Tuning a nanobody against a Planctomycetota protein

The starting design is a nanobody that rests all three of its CDR loops on the target, a Verruc_Plancto-restricted protein from a Planctomycetota bacterium. Every structure and binding effect described here comes from computation, not experiment.

Target sequence: MNDALEERLGTLCRRDPRYTRNAYTFVLEALDRTIQRLEAARTTSRHVGGKELLAGIRDFGRERFGPMAKEVFNHWGVLATEDFGQIVFNMISIGLLQRRPQDSIQDFADGYDFERVFERDYRVRVPWEELKS

Starting nanobody: QVQLVESGGGLVQAGGSLRLSCGASGTPLSLFNAGWYRQASGKQRELVASIFVTERTDYADSVKGRFTISRDNAKNTVYLQMNSLKPEDTAVYYCKASELSLFGDLDYWGQGTQVTVSS

Computed backbone of the complex, before any changes:
């Protein structure tokens, strides 16, 4: 158990009771995976903007929860991609997460519809050759 | 300024074990993601194991079941327990720590510790 993280999650949930601790830890894991993906793609930029993070959240959500991702997010208080933006900026506001000056919560607006992405447009991910089961 | 220092490397026969330690100074690592990488002579550096701020761990396929990453925040130290060592595990092992950030250039690296596994 990471006591320092638990203290910070307690502060976040007290300040903004809309979101559960699992919402924050999910976003932190999605962020780490997104950074790793950008590094593997050999890009010159390693900045994770709102659009890149939302794509990572979609992919990680599909991997972890499959067609149930929308219901899991809703249980956490996350109803739309704008809520993920608020979660990110809540973490920034208490110093848990660092940002660049150009990072904006508006980058999370109008991302994607959870029902479309996780239920109607959901596709079974077919592994690439390095990911064969 | 964060400084990471690896220790615990050395020469060991195949089948043996080593425990690597990565001690940090300058700041607590409790809110960092951390990991171990290795680089064999003439090859690219590769991820061996990582431990996230949530304490979730990931491993390279080549070390699963043999290596265990762990963290002791009270000692500000990250460990890699390496069991059932093979000659192909021979490499310089590096500790990495990453601050939580939207711009993933807040990485700190140690100077490395040599692990040599003889047959």
């Amino acid at each position: 158990m990471n006591d320092a993280l638990e203290e910070r999650l307690g502060t976040l949930c007290r300040r903004d009771p809309r979101y559960t601790r699992n919402a924050y830890t999910f976003v932190l894991e999605a962020l780490d995976r997104t950074i790793q993906r950008l590094e593997a793609a050999r890009t010159t930029s390693r900045h994770v903007g709102g659009k890149e993070l939302l794509a990572g959240i979609r992919d990680f959500g599909r991997e972890r929860f499959g067609p149930m991702a929308k219901e899991v997010f809703n249980h956490w208080g996350v109803l739309a991609t704008e809520d993920f933006g608020q979660i990110v900026f809540n973490m920034i506001s208490i110093g848990l997460l660092q940002r660049r000056p150009q990072d904006s919560i508006q980058d999370f607006a109008d991302g994607y519809d959870f029902e479309r992405v996780f239920e109607r447009d959901y596709r079974v991910r077919v592994p690439w050759e390095e990911l064969k089961s | 300024q964060v400084q990471l220092v690896e220790s615990g490397g050395g020469l060991v026969q195949a089948g043996g074990s080593l425990r690597l330690s990565c001690g940090a100074s300058g700041t607590p690592l409790s809110l960092f993601n951390a990991g171990w990488y290795r680089q064999a002579s003439g090859k690219q550096r590769e991820l061996v194991a990582s431990i996230f701020v949530t304490e979730r761990t990931d491993y390279a396929d080549s070390v699963k079941g043999r290596f265990t990453i762990s963290r002791d925040n009270a000692k500000n130290t990250v460990y890699l327990q390496m069991n059932s060592l093979k000659p192909e595990d021979t490499a310089v092992y590096y500790c990495k720590a990453s601050e939580l950030s939207l711009f993933g250039d807040l990485d700190y690296w140690g100077q490395g510790t040599q692990v040599t596994v003889s047959s």

Residues are numbered sequentially along each chain, not by an antibody scheme. CDR1 lies against the target's N-terminal segment, while CDR2 stretches from there to the acidic target residues E29 and D32. CDR3 sets two leucines among hydrophobic target side chains and pairs its backbone with the target loops carrying V48 and Q98.

1. What does F52Y do in CDR2, where the phenylalanine leans on target D32? It is predicted to diminish binding. Tyrosine touches the same aspartate, so the contacts offer no clear explanation.

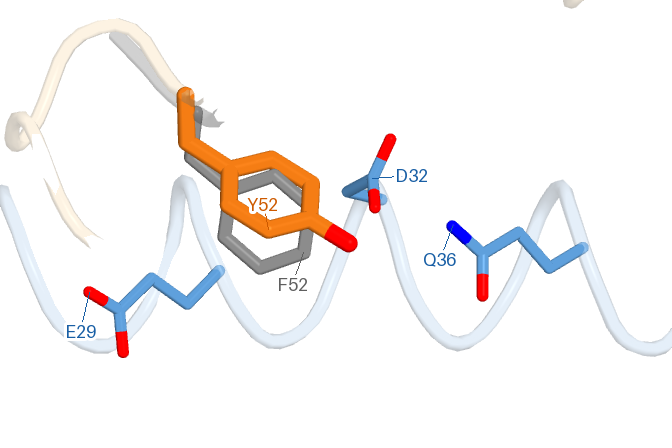
F52Y near target E29, D32 and Q36, with the old side chain gray, the new one orange and target residues blue. Each close-up shows one of several predicted models, with close polar atoms joined by dashes; some don't hold up in repeat predictions, and the text doesn't count them.

2. In CDR3, L102 nestles among target L31, V88, L97, R99 and D103 and forms backbone hydrogen bonds with target V48 and Q98. How does L102Y fare? It ranks lower than the starting design. Tyrosine reaches target G49, G50 and F108 but loses both backbone bonds, suggesting that the larger ring disturbs the loop's fit.

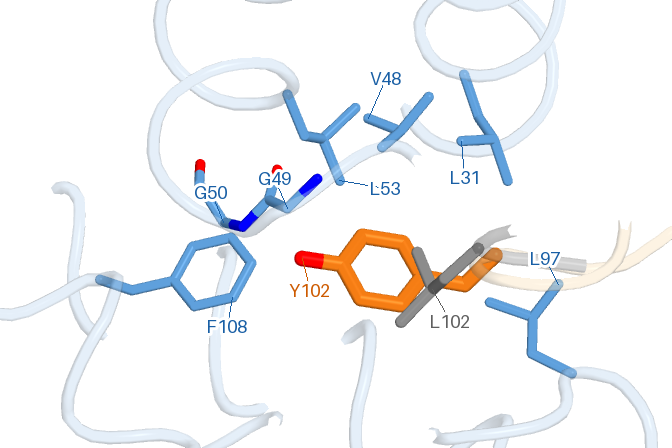
L102Y among target V48, G49, G50 and F108.

3. What follows from D105Y, which replaces a CDR3 aspartate salt-bridged to target R46? Predicted binding is improved, and this mutant becomes the running best. Tyrosine lies against target D32 and I35 and hydrogen-bonds to D32, which also gains a salt bridge from binder R56. Covering helix surface while adding a polar bond probably outweighs the lost charge pair.

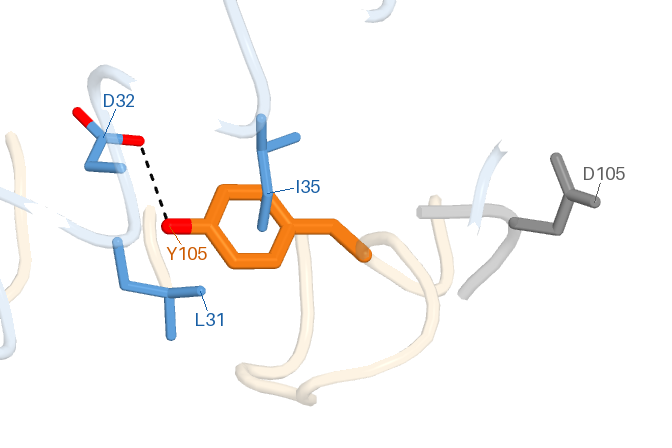
D105Y beside target L31, D32 and I35, with the old binder laid onto the new pose.

4. Binder L100, also in CDR3, touches target L97. What is the effect of L100Q? The result is a predicted loss. Glutamine contacts target L31 and L97 and hydrogen-bonds to the backbone of target L28, but that may not repay the cost of placing an amide among leucines.

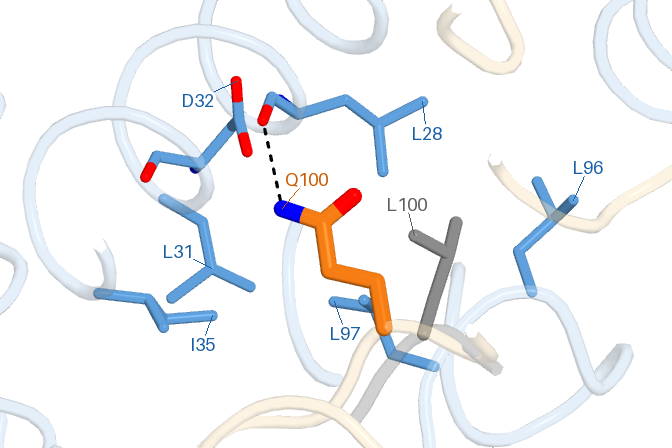
L100Q among target L28, L31, L96 and L97.

5. How does S101F compare, given that this CDR3 serine only grazes target L31, I35, L97 and Q98? Predicted binding is essentially unchanged, and serine stays. The new ring meets target Q98 while binder F103 loses contact with it, perhaps an even trade.

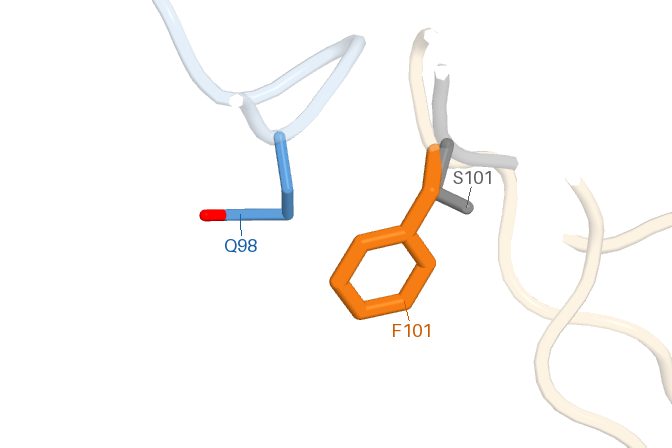
S101F next to target Q98.

6. In the running best, L102 touches target V88 and pairs its backbone with target V48 and Q98. What happens with L102G? The mutant ranks far lower. Glycine keeps only the Q98 bond, and binder F103 shifts toward target V48 and G49. Leucine probably both fills a hydrophobic space and steadies the loop.

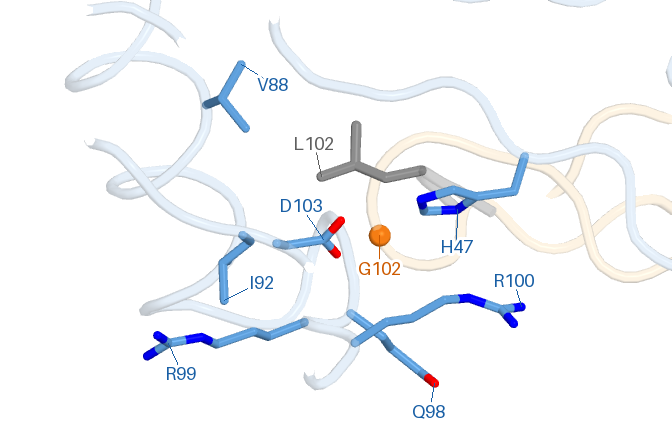
L102G with target V88, I92, Q98 and D103.

7. What comes of E55R, at a CDR2 glutamate that lies against target M1 and N2? Predicted binding is sharply reduced. Arginine forms a salt bridge with target D3, but the original contacts vanish, as do the backbone hydrogen bonds from binder S30 and V53 to target N2. The new charge pair seems a poor exchange for that network.

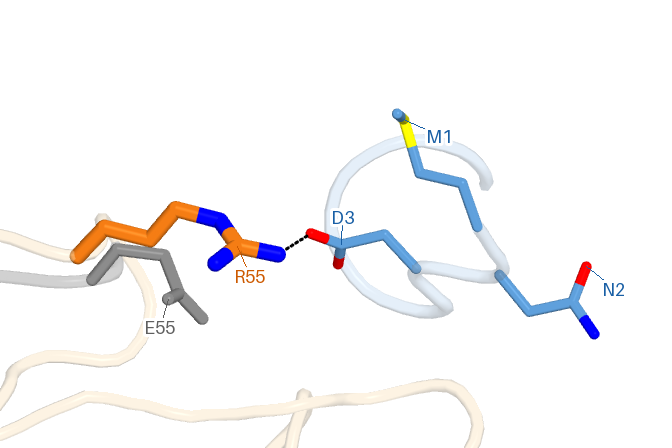
E55R beside target M1, N2 and D3.

8. G104 in CDR3 shares a backbone hydrogen bond with target R46. Where does G104L rank? It falls far below the running best. Leucine keeps the bond and touches target I35 and R46, yet binder L100, L102 and Y105 each lose an interaction. The added bulk likely unseats its neighbors.

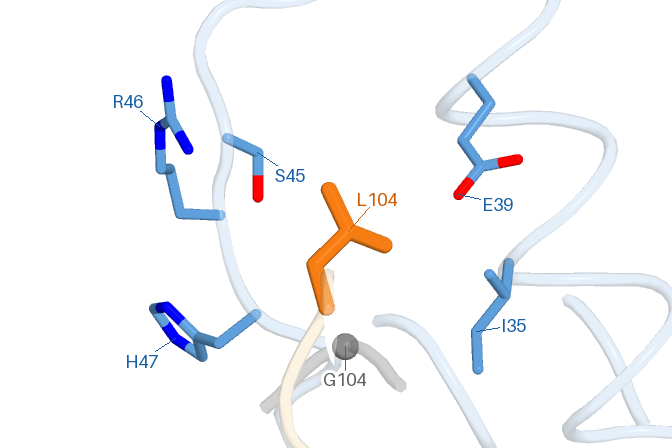
G104L near target I35, E39 and R46.

9. How does the design respond to F52R, now that the phenylalanine touches target L28, E29 and D32? The mutant ranks about level and is not carried forward. Arginine makes a salt bridge with target D32 while binder T54 loses its hold on target E29, changes that may cancel.

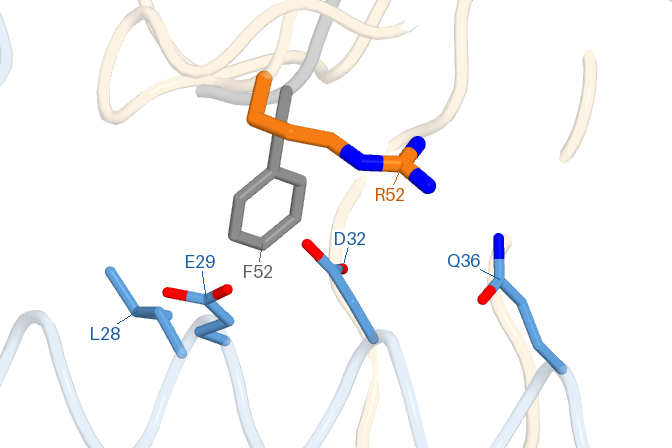
F52R facing target L28, E29 and D32.

10. The ring of F103 in CDR3 contacts target H47, Q98, R99 and R100. What does F103S bring? It is predicted to boost binding and joins D105Y in the running best. Serine retains only the R100 contact, so added contacts cannot explain the gain. A small polar residue may simply fit more easily between these target loops.

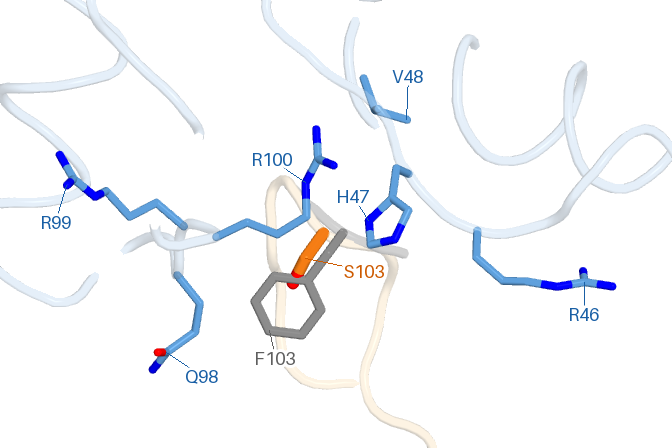
F103S with target H47, Q98, R99 and R100.

11. What about L100F, where the leucine touches target L97 and pairs its backbone with target Q98? This is a large predicted loss. Phenylalanine keeps both interactions and adds target L28, but binder T54 and R56 sit less closely against target E29. The ring may be too bulky for CDR2 to stay snug nearby.

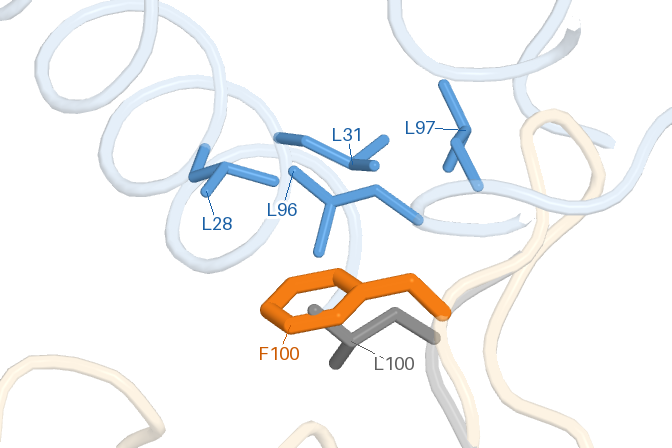
L100F among target L28, L31, L96 and L97.

12. Binder F52 still spans target L28, E29 and D32. How does F52M perform? It is inferior by the score. Methionine misses L28, and binder R56 loses its salt bridge to target D32 and comes near the like-charged target R33. A flexible, uncharged chain may support this arrangement less well than phenylalanine.

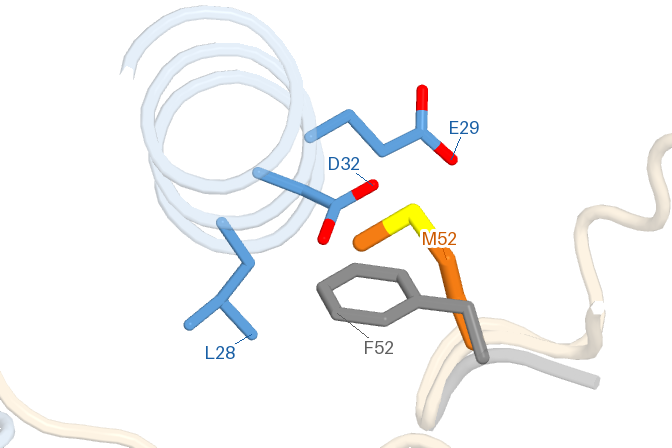
F52M facing target L28, E29 and D32.

13. Does S103T matter, at a serine that touches target R100? Predicted binding is reduced. Threonine makes the same contact, leaving the cause unclear, though its extra branch might restrict the loop.

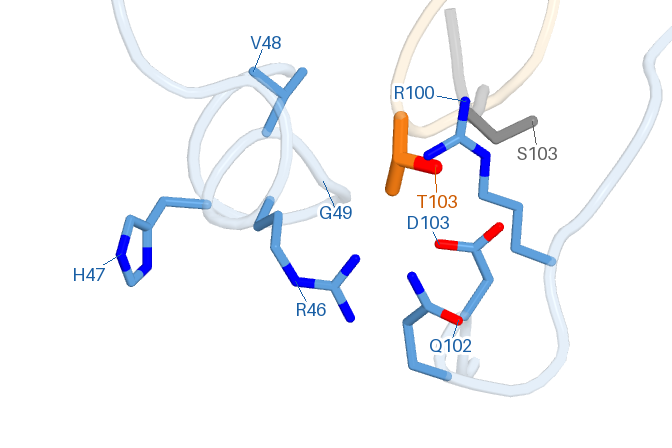
S103T near target H47, V48 and R100.

14. Binder E55 rests on target M1 and N2 and now hydrogen-bonds to the backbone of N2. What is the result of E55T? The substitution is predicted to diminish binding. Threonine touches both residues without making the bond, so glutamate's reach and ability to accept a hydrogen bond probably count.

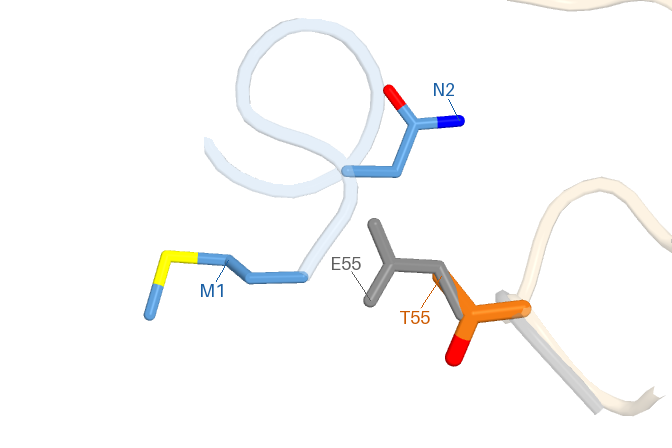
E55T beside target M1 and N2.

15. What happens when Y105I replaces the tyrosine that covers target D32 and I35 and hydrogen-bonds to D32? Predicted binding is greatly reduced. Isoleucine finds no lasting contact, and binder R56 loses its salt bridge to target D32. The shorter side chain, lacking a hydroxyl, apparently cannot engage this helix.

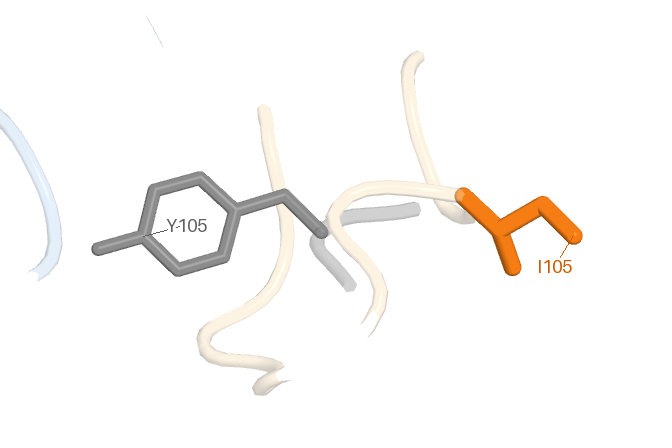
Y105I, with the old binder laid onto the new pose and no target residue close enough to draw.

16. T54 in CDR2 touches target T25 and E29 and hydrogen-bonds to the latter. How does T54I turn out? It ranks lower. Isoleucine keeps both contacts and adds target L5, but it cannot form the hydrogen bond, which appears to be worth more.

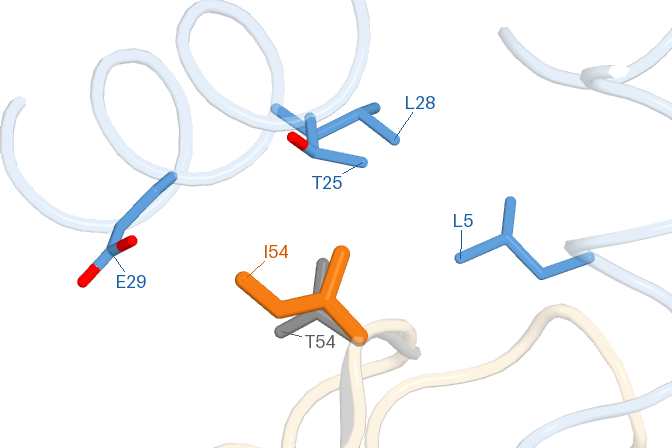
T54I among target L5, T25, L28 and E29.

17. What does T54N do at that same threonine, set against target T25 and bonded to target E29? It brings a steep predicted loss. Asparagine only brushes target L5 and E29, giving up both the close fit and the bond. Polarity without threonine's shape seems insufficient.

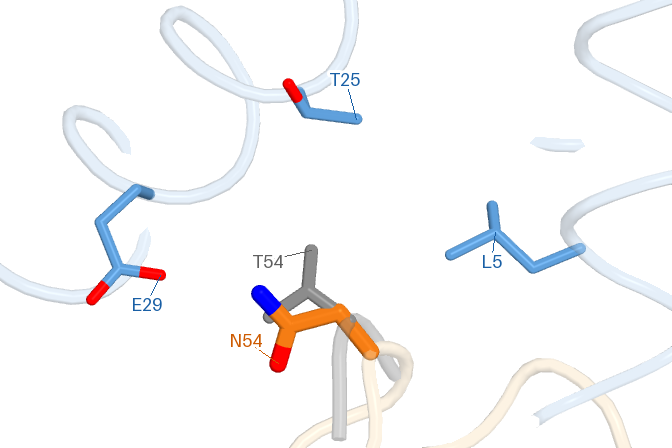
T54N near target L5, T25 and E29.

The best design overall is F103S+D105Y. It ranks far higher than the start, and its interface is predicted with confidence.

Final nanobody: QVQLVESGGGLVQAGGSLRLSCGASGTPLSLFNAGWYRQASGKQRELVASIFVTERTDYADSVKGRFTISRDNAKNTVYLQMNSLKPEDTAVYYCKASELSLSGYLDYWGQGTQVTVSS

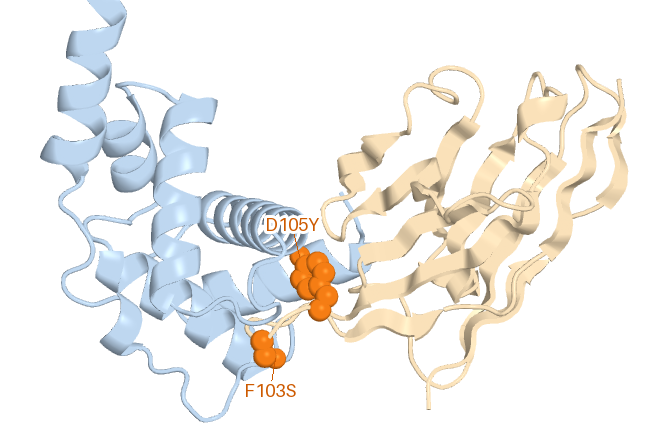
The final complex, with the target pale blue, the binder pale orange and the side chains from F103S+D105Y as orange spheres.

Against this target, the predictions favor a CDR3 with leucines at 100 and 102, touching target L97 and V88 while their backbone pairs with target Q98. They also favor serine at 103, glycine at 104, and a tyrosine at 105 that covers target I35 and hydrogen-bonds to target D32. Position 101 tolerates either serine or phenylalanine.

In CDR2, they favor threonine at 54 to bond with target E29, glutamate at 55 to bond with target N2, and phenylalanine or arginine at 52. Binder L31 supplies hydrophobic contact and binder R56 supplies salt bridges, though neither is varied here.

The predictions argue against aromatic rings at 100 or 102, glutamine at 100, glycine at 102, added bulk at 103 or 104, and tyrosine or methionine at 52. They also disfavor giving up the hydrogen bonds at 54, 55 and 105. A new contact is best judged together with what the neighboring residues lose.